The target was Fibronectin-binding A from commelinids, possibly a single domain of the protein.

Target sequence: MNTADVAAEVKCLRRLIGMRCANVYDITPKTYLFKLMNSSGITESGESEKVLLLMESGVRLHTTQYVRDKNTTPSGFTLKLRKHIRTRRLEDVRQLGYDRIILFQFGLGSNAHFVILELYAQGNILLTDSDFNVMTLLRSHRLL

Starting nanobody (VHH), numbered sequentially along the chain: EVQLVESGGGLVQAGGSLRLSCVASGIIIEKAGLAWYRQPPGNERDWVATILRNYEFYADSVKGRFTVSRDNAKNTLYLQMNSLEPEDTATYYCWDLKNDIWGQGTLVTVSS

Modelled complex:
Amino acid sequence: MNTADVAAEVKCLRRLIGMRCANVYDITPKTYLFKLMNSSGITESGESEKVLLLMESGVRLHTTQYVRDKNTTPSGFTLKLRKHIRTRRLEDVRQLGYDRIILFQFGLGSNAHFVILELYAQGNILLTDSDFNVMTLLRSHRLL
Amino acid sequence: EVQLVESGGGLVQAGGSLRLSCVASGIIIEKAGLAWYRQPPGNERDWVATILRNYEFYADSVKGRFTVSRDNAKNTLYLQMNSLEPEDTATYYCWDLKNDIWGQGTLVTVSS
């Protein structure tokens, strides 16, 4: 995705603000699926609204209707994400300037956590607390 | 009330170096997510660098030349700019990610 594609996608994803993270799944070592649910419960169709948000480190960010890898054993990174963002409301989605870095805020105040997605080079996904202390990251890309 | 005040801009020749400062009040800079942006004359603001508590990000155009850092005792964010090029001419702004607060900017002019 180029910078303009990222800007357009972030604008669309801001419509997801207010939904809660129901779960996180790893699809590949670099690809993660965030299941978001509307907290209002049952829709007119009798089902809770859900959105599947796909993040592929260094590659892409988009919603999807397709889920292939439900049977994947969760990685340590997935377990850390689940520990801190499951049940939390998505409160913000922002692109950092015209760059390919996106910030997702889950929760408010001192219990807020940020998921930061890098869509350039090898990419990365970071989890931080409310003070931007990095708690875990997908890949250390300091040196080699 | 959060305030950010940039300083250290000026005129410098190509190949030179300059260090910008951003003094913060109303936040503890050690726990803040902060960024540098720049606005070239007649253009939009471009991202330059971001510093989290224990992680740094750089725009490709400045990697290897610019370094972001902070002095927690002075509650100050720095941008060290080396190997400056005329294309680095811009007004430089610091930005607080959490509070969405901008400083007023400091002008850097790089002459050829």
């Amino acid at each position: 995705m180029n910078t303009a594609d990222v800007a357009a996608e972030v604008k669309c994803l801001r419509r997801l603000i207010g939904m809660r993270c129901a779960n996180v799944y790893d699809i590949t070592p670099k690809t993660y699926l965030f299941k978001l649910m509307n907290s209002s419960g049952i829709t007119e169709s009798g089902e809770s609204e859900k959105v599947l948000l796909l993040m592929e480190s260094g590659v892409r960010l988009h919603t999807t209707q397709y889920v292939r890898d439900k049977n994947t054993t969760p990685s340590g990174f997935t377990l850390k994400l689940r520990k801190h963002i499951r049940t939390r409301r998505l409160e913000d989605v922002r692109q950092l300037g015209y760059d390919r870095i996106i910030l997702f805020q889950f929760g408010l105040g001192s219990n807020a956590h940020f998921v930061i997605l890098e869509l350039y080079a090898q990419g990365n996904i970071l989890l931080t607390d409310s003070d931007f202390n990095v708690m875990t990251l997908l890949r250390s890309h300091r040196l080699l | 009330e959060v305030q950010l005040v940039e300083s250290g801009g000026g005129l410098v020749q190509a190949g030179g170096s300059l260090r910008l400062s951003c003094v913060a009040s109303g936040i503890i800079i050690e726990k803040a997510g902060l960024a540098w942006y720049r606005q070239p004359p007649g253009n939009e603001r471009d991202w330059v660098a971001t510093i989290l508590r224990n992680y740094e990000f750089y725009a490709d155009s400045v990697k290897g030349r610019f370094t972001v850092s902070r002095d927690n005792a002075k509650n100050t964010l720095y941008l060290q700019m080396n190997s400056l090029e005329p294309e680095d001419t811009a007004t430089y702004y610091c930005w607080d990610l959490k509070n969405d607060i901008w400083g007023q900017g400091t002008l850097v002019t790089v002459s050829s």

All structures and effects on binding were computed, not measured, with each outcome reflecting how a structure prediction model judged the interface.

Round 1 introduced N54Q into CDR2 of the starting design, which served as the first reference. Binder N54 lay against target V134 and hydrogen-bonded to its backbone. The predicted effect was strongly negative, and the variant could not be placed reliably on the target. Glutamine carries the same amide one methylene farther out, so the backbone hydrogen bond probably depended on the shorter reach of asparagine.

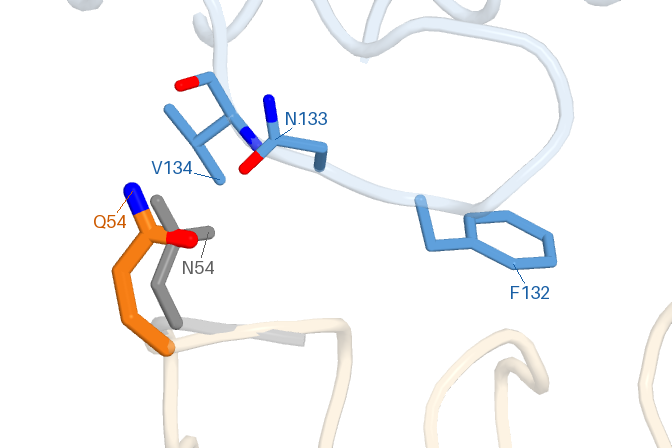
N54Q, overlaid on the reference pose near target F132, N133 and V134, with the old side chain in gray, the new one in orange and target residues in blue. In every panel, a dashed line is a polar contact in that particular model; only those that persist from model to model count as bonds in the text.

Round 2 combined A32G in CDR1 with A59K in CDR2. Binder A32 only grazed target F132, and A59 had no consistent partner. The pair was predicted to be tolerated, without improvement, and the reference was kept. G32 still grazed F132 and K59 found no steady contact, while binder K98 lost its packing against F132. Both mutated positions seemed peripheral in this design.

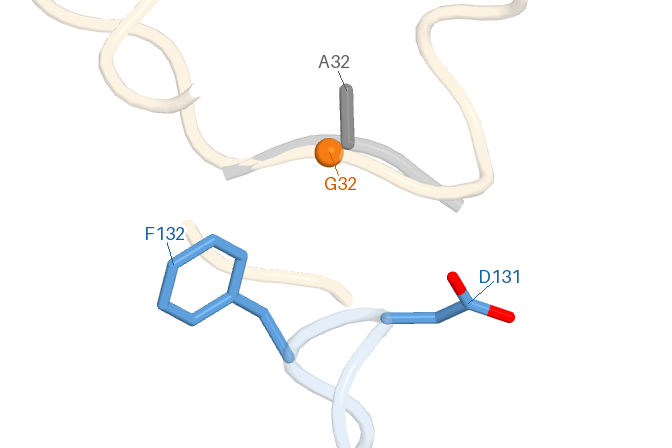
A32G beside target D131 and F132.

Round 3 tested A32H, Y55V, F57P and K98R. Binder Y55 hydrogen-bonded to target E118 and rested on L126 and V134, and F57 covered I101, E118 and L126. Binder K98 bonded to the target S130 backbone and leaned on F132, which A32 brushed. Predicted affinity decreased sharply, and no dependable binding geometry emerged. Removing both CDR2 aromatics from a largely hydrophobic surface was a plausible cause, as was backbone strain from proline, but the mutations were not separated.

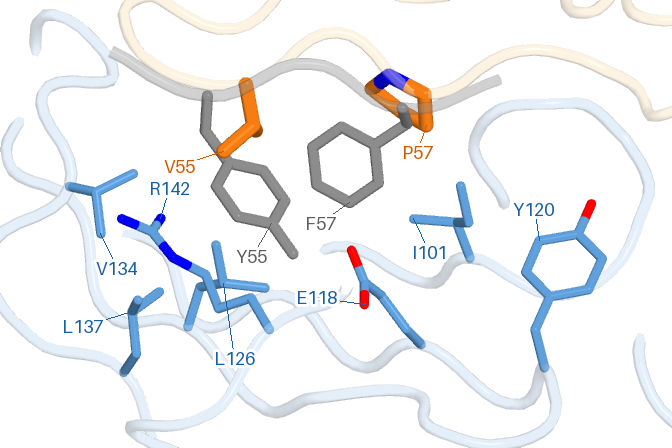
Y55V and F57P with target residues including I101, E118, L126 and V134.

In round 4, the mutations were A32K, R53I, Y55W and F57Y. Binder R53 formed a main-chain hydrogen bond with target F132 and lay against N133. A32 sat at the edge of F132, and Y55 and F57 shared the target surface around E118 and L126. This set was predicted to be highly damaging, leaving the pose uncertain. Retaining aromatic rings at 55 and 57 was therefore not enough here. The larger rings may have fitted poorly, although either accompanying mutation could have been responsible.

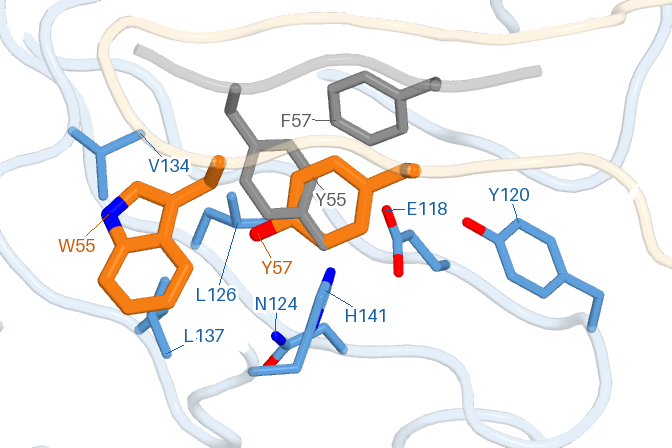
Y55W and F57Y near target E118, Y120, N124, L126 and V134.

Round 5 brought together G33W, Y55F, F57V and W95Y. Binder G33 lightly touched target F132, W95 in CDR3 rested on target L96, and Y55 and F57 contacted E118 and L126. The predicted effect was large and negative, and the model settled on no clear complex. Phenylalanine lacks the hydroxyl that could bond to E118, valine offers less surface than a ring, and tryptophan might have crowded F132. Any of these could have contributed.

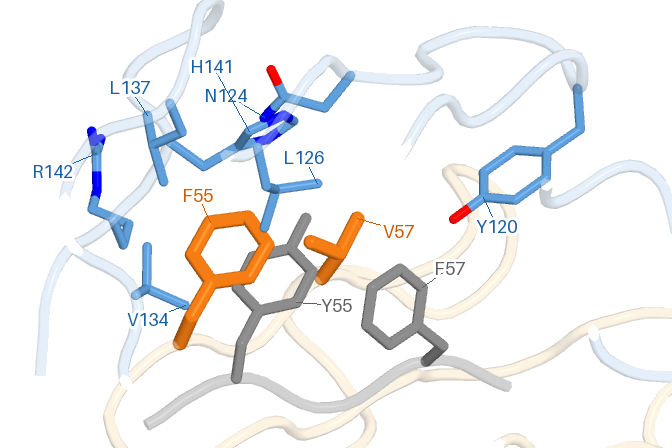
Y55F and F57V near target N124, L126, V134, L137 and R142.

Round 6 made the single CDR1 mutation K31Y, replacing a lysine that lay against target D131. Predicted affinity decreased, and the new contacts could not be assigned with confidence. A flexible, positively charged side chain probably suited the neighborhood of this aspartate better than a bulky neutral ring.

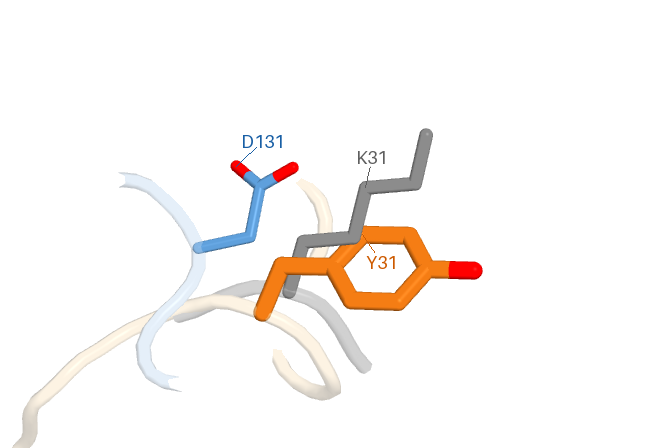
K31Y next to target D131.

Round 7 examined L97M in CDR3. Binder L97 touched target L96 and F132, and its backbone hydrogen-bonded to R94. The predicted effect was neutral, so leucine was retained. M97 reproduced these interactions, although the neighboring K98 lost its bond to the target S130 backbone. Methionine apparently supplied comparable hydrophobic surface, and a main-chain hydrogen bond need not depend on the side chain.

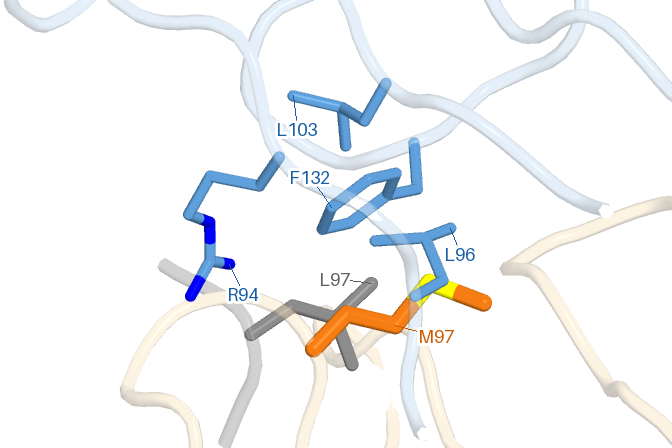
L97M among target R94, L96, L103 and F132.

In round 8, Y55G removed the binder side chain that bonded to target E118 and covered L126 and V134. A steep decrease in predicted affinity followed, with no trustworthy pose. Because the mutation stood alone, it showed that the modelled interface depended on Y55. The likely costs were the lost ring packing and hydrogen bond, perhaps compounded by a more flexible loop.

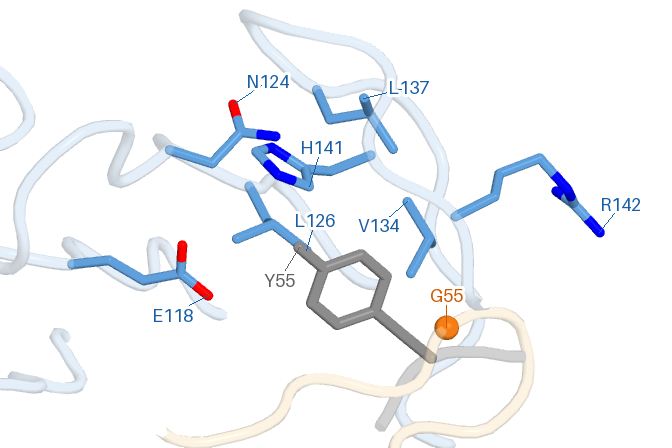
Y55G facing target E118, N124, L126, V134 and R142.

Round 9 paired L52V with K98Y. Both original binder residues contacted target F132, and K98 also bonded to the backbone of S130. The combination was predicted to be severely damaging, and the binder's placement became unreliable. Valine may have been too short to reach F132, or tyrosine may have been a poor substitute for a positive charge near target D131.

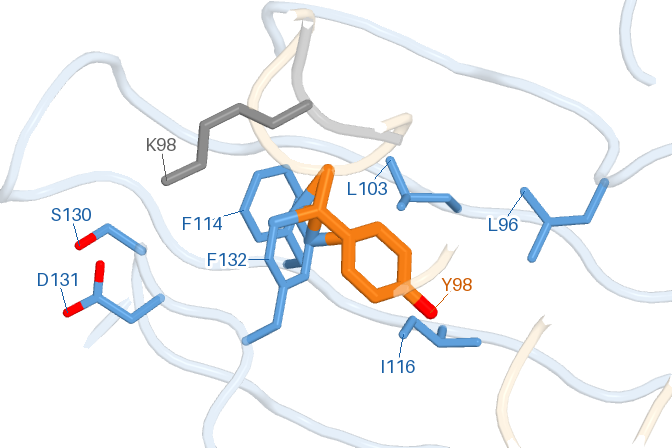
K98Y with target residues including L96, S130, D131 and F132.

Round 10 tested W95E, at a position where the binder's tryptophan lay against target L96. Predicted affinity was essentially unchanged, and the mutation was not adopted. E95 made no persistent contact with the target. Since a large aromatic could be exchanged for an acid without evident cost, its contact with L96 probably contributed little.

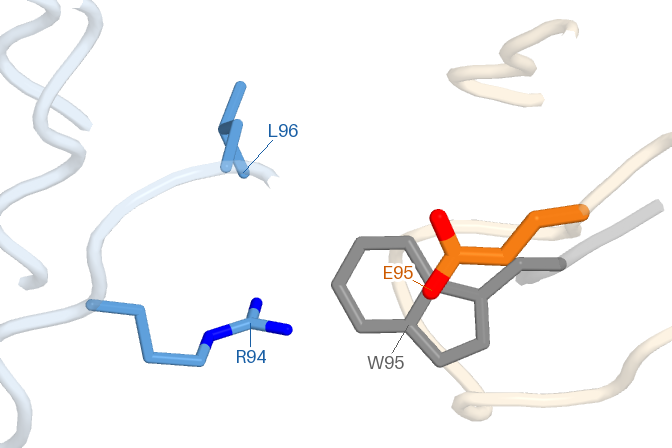
W95E near target R94 and L96.

Round 11 reversed a charge with K98E. The binder's lysine had contacted target F132 and hydrogen-bonded to the S130 backbone. The predicted effect was strongly negative, and no well-defined pose was obtained. Those contacts had been lost separately in rounds 2 and 7 without penalty, which made repulsion between the new glutamate and nearby target D131 a plausible explanation.

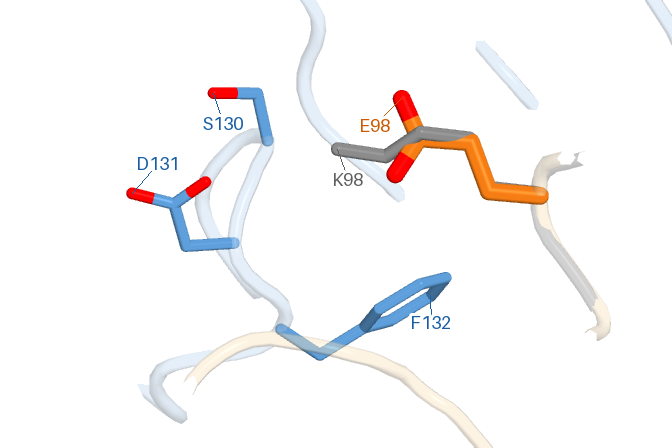
K98E, overlaid on the reference pose beside target S130, D131 and F132.

Round 12 combined G33A with R53P. Binder G33 made only glancing contact with target F132, while R53 shared a main-chain hydrogen bond with F132 and rested on N133. Predicted affinity increased, and this variant became the reference. A33 now sat against F132, and P53 contacted both F132 and N133. The gain came despite loss of the main-chain bond, of binder K31 packing against D131, and of binder L97 packing against L96 and F132. The added methyl may have filled a small gap and proline may have stiffened CDR2 in a suitable shape, but neither could be credited alone.

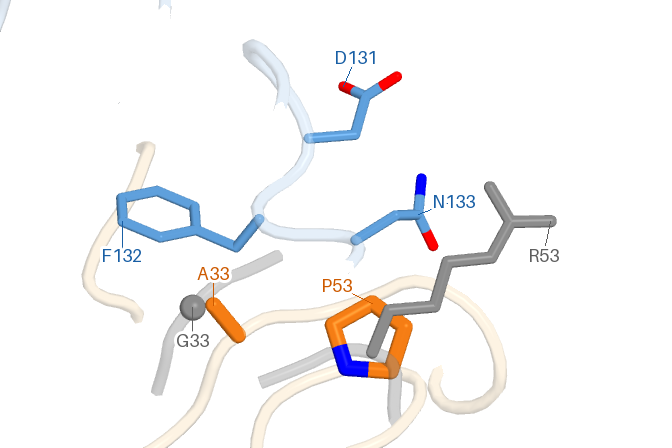
R53P and G33A around target D131, F132 and N133.

Round 13 applied A33M, I51V, P53H and A59H to the new reference. Binder A33 and P53 both met target F132, with P53 also touching N133, whereas I51 and A59 had no stable contacts. The mutations were predicted to be very damaging and gave no convincing complex. Larger side chains at 33 and 53 may have overfilled the space around F132, although the other mutations could not be excluded.

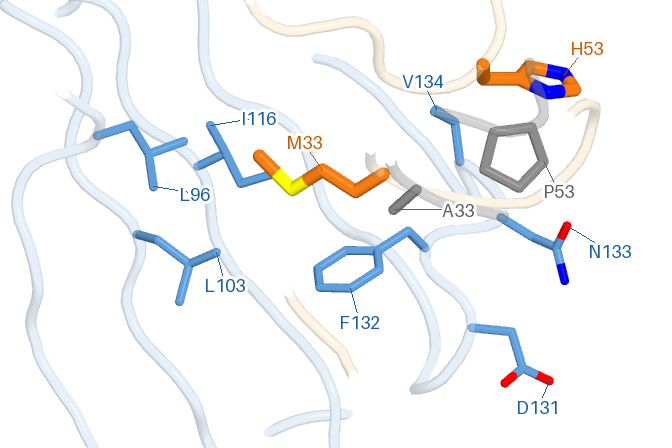
A33M and P53H with target residues including D131, F132, N133 and V134.

Round 14 joined the reversion A33G to F57M. In the reference, binder A33 rested on target F132 and F57 on I101. The predicted effect was negative. G33 only skimmed F132 and M57 only skimmed E118, although binder L97 regained its contacts with target L96 and F132. Looser packing at either mutated position could have accounted for the decline.

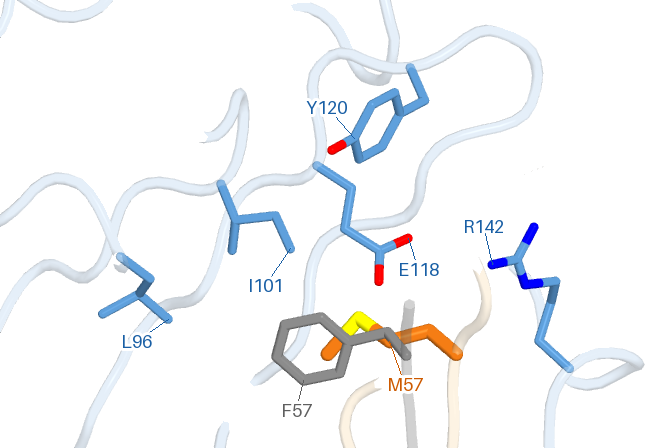
F57M near target L96, I101, E118, Y120 and R142.

Round 15 made the single CDR2 mutation E56I, where the binder's glutamate had been in marginal contact with target L144. It was predicted to be advantageous and was carried forward. I56 packed against L144, binder W47 gained contact with target G97 as Y37 lost it, and binder F57 reached I116. An aliphatic side chain probably suited the leucine better than a carboxylate did. L144 ended the target sequence used, so its surroundings might differ in a longer protein.

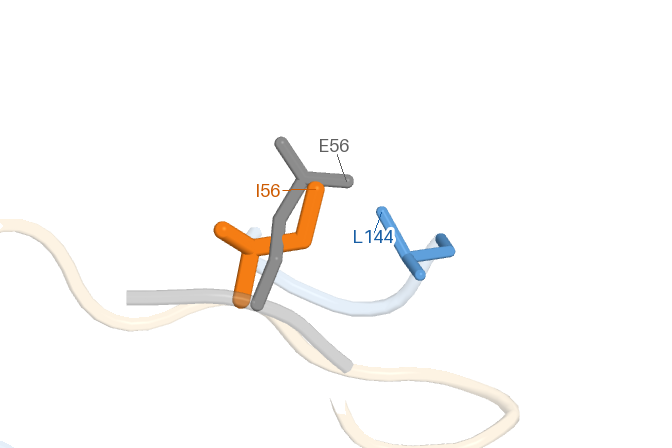
E56I beside target L144.

Round 16 tested A32S, F57M, N99R and D100K. Of these binder positions, only F57 had steady contacts, with target I101, I116, E118 and L126. Predicted affinity increased, and the reference took on all four mutations. M57 settled against the aliphatic group of target L96, I101 and I116. Binder S32, R99 and K100 made no lasting contacts, and I51 lost a contact with target L144. Flexible methionine may have suited this patch, but F57M had also been part of the unfavorable pair in round 14, so any benefit probably depended on context. The added positive charge in CDR3 might have helped at longer range, which the contacts could not show.

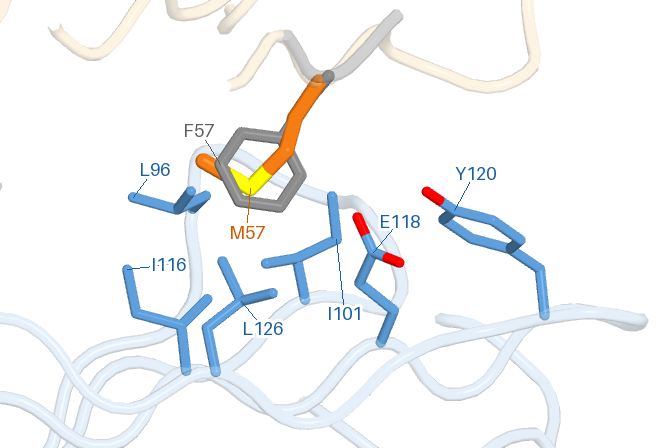
F57M among target L96, I101, I116, E118, Y120 and L126.

Round 17 coupled the reversion P53R with A59N. Binder P53 lay against target N133, and A59 lightly touched target D99. A large decrease in predicted affinity resulted. R53 and N59 kept the same partners, while binder I51 regained target L144 and framework K63 lost its contact with target Y120. The local contacts did not explain so large an effect. Loss of proline's backbone restraint would have been consistent with round 12, but A59N remained a possible contributor.

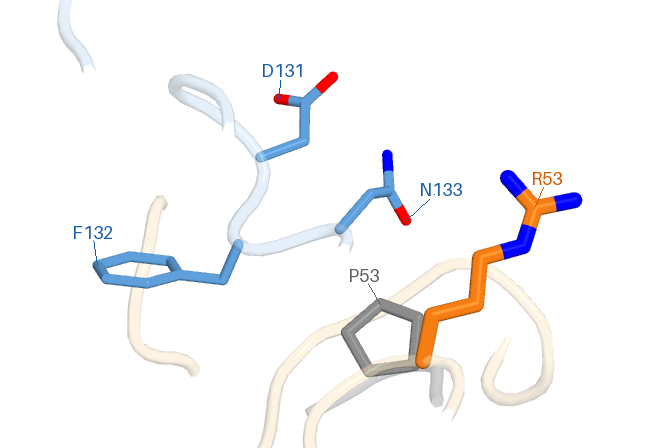
P53R beside target D131, F132 and N133.

Round 18 introduced K31Y, L52I, N54Y and I56K. Binder K31 grazed target D131, L52 contacted F132, and I56 contacted L144. Binder N54 lay against V134, bonded to its backbone, and shared a main-chain hydrogen bond with L144. The predicted effect was strongly negative. I52 kept F132 and added V134, but Y31 and K56 had no steady partners, Y54 merely brushed L143, and binder Y55 lost its packing against V134. Losing the N54 and I56 interactions was the likeliest cause, in line with rounds 1 and 15, and K31Y had also been unfavorable alone.

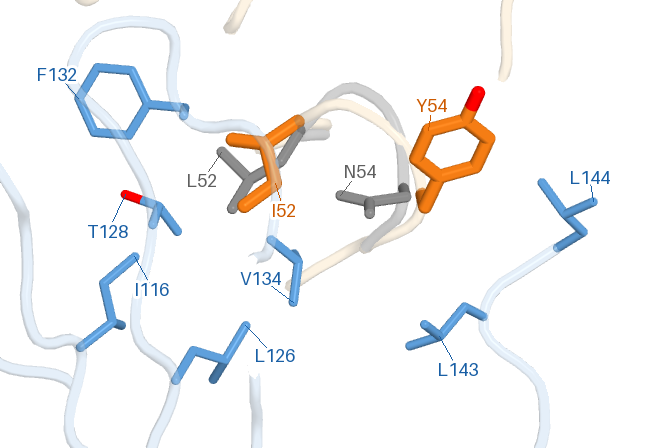
L52I and N54Y with target residues including F132, V134, L143 and L144.

The best design overall came from round 16, with a predicted interface that was confidently modelled and far more favorable than the starting one. It carried A32S, G33A, R53P, E56I, F57M, N99R and D100K.

Final sequence: EVQLVESGGGLVQAGGSLRLSCVASGIIIEKSALAWYRQPPGNERDWVATILPNYIMYADSVKGRFTVSRDNAKNTLYLQMNSLEPEDTATYYCWDLKRKIWGQGTLVTVSS

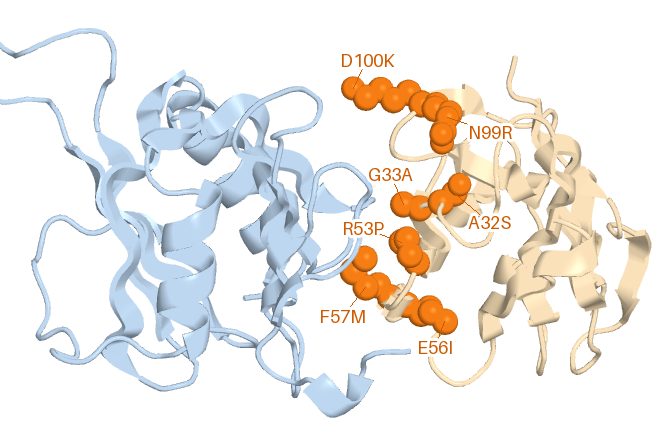
The whole final complex, with the target in pale blue, the binder in pale orange and side chains that differ from the start as orange spheres.

Taken together, the predictions favored an interface carried mainly by CDR2. Single mutations supported asparagine at binder position 54, bonding to the target V134 backbone, a hydrophobic isoleucine at 56 against L144, and tyrosine at 55. In the final model, that tyrosine hydrogen-bonded to target E118, N124 and R142 and lay against L126, V134 and L137. Position 57 accommodated phenylalanine or methionine over target I101 and I116. Around target F132 and N133, the favored arrangement was a small alanine at binder position 33, leucine at 52 and a rigid proline at 53, although this evidence came from combined mutations. Lysine was preferred at 98, where it ultimately formed a salt bridge with target D131. The binder's framework also took part without being tested, with W47 against target L96, D99 and I101, D60 paired with target R100 despite lying near the like-charged D99, and K63 against Y120.

The predictions tolerated methionine at binder position 97, glutamate at 95 and small residues at 32. They disfavored lengthening N54, removing the Y55 side chain, and placing tyrosine at 31 or an acid at 98. Combinations that put bulky residues at 33, took away P53, or placed valine or proline at 57 were also disfavored.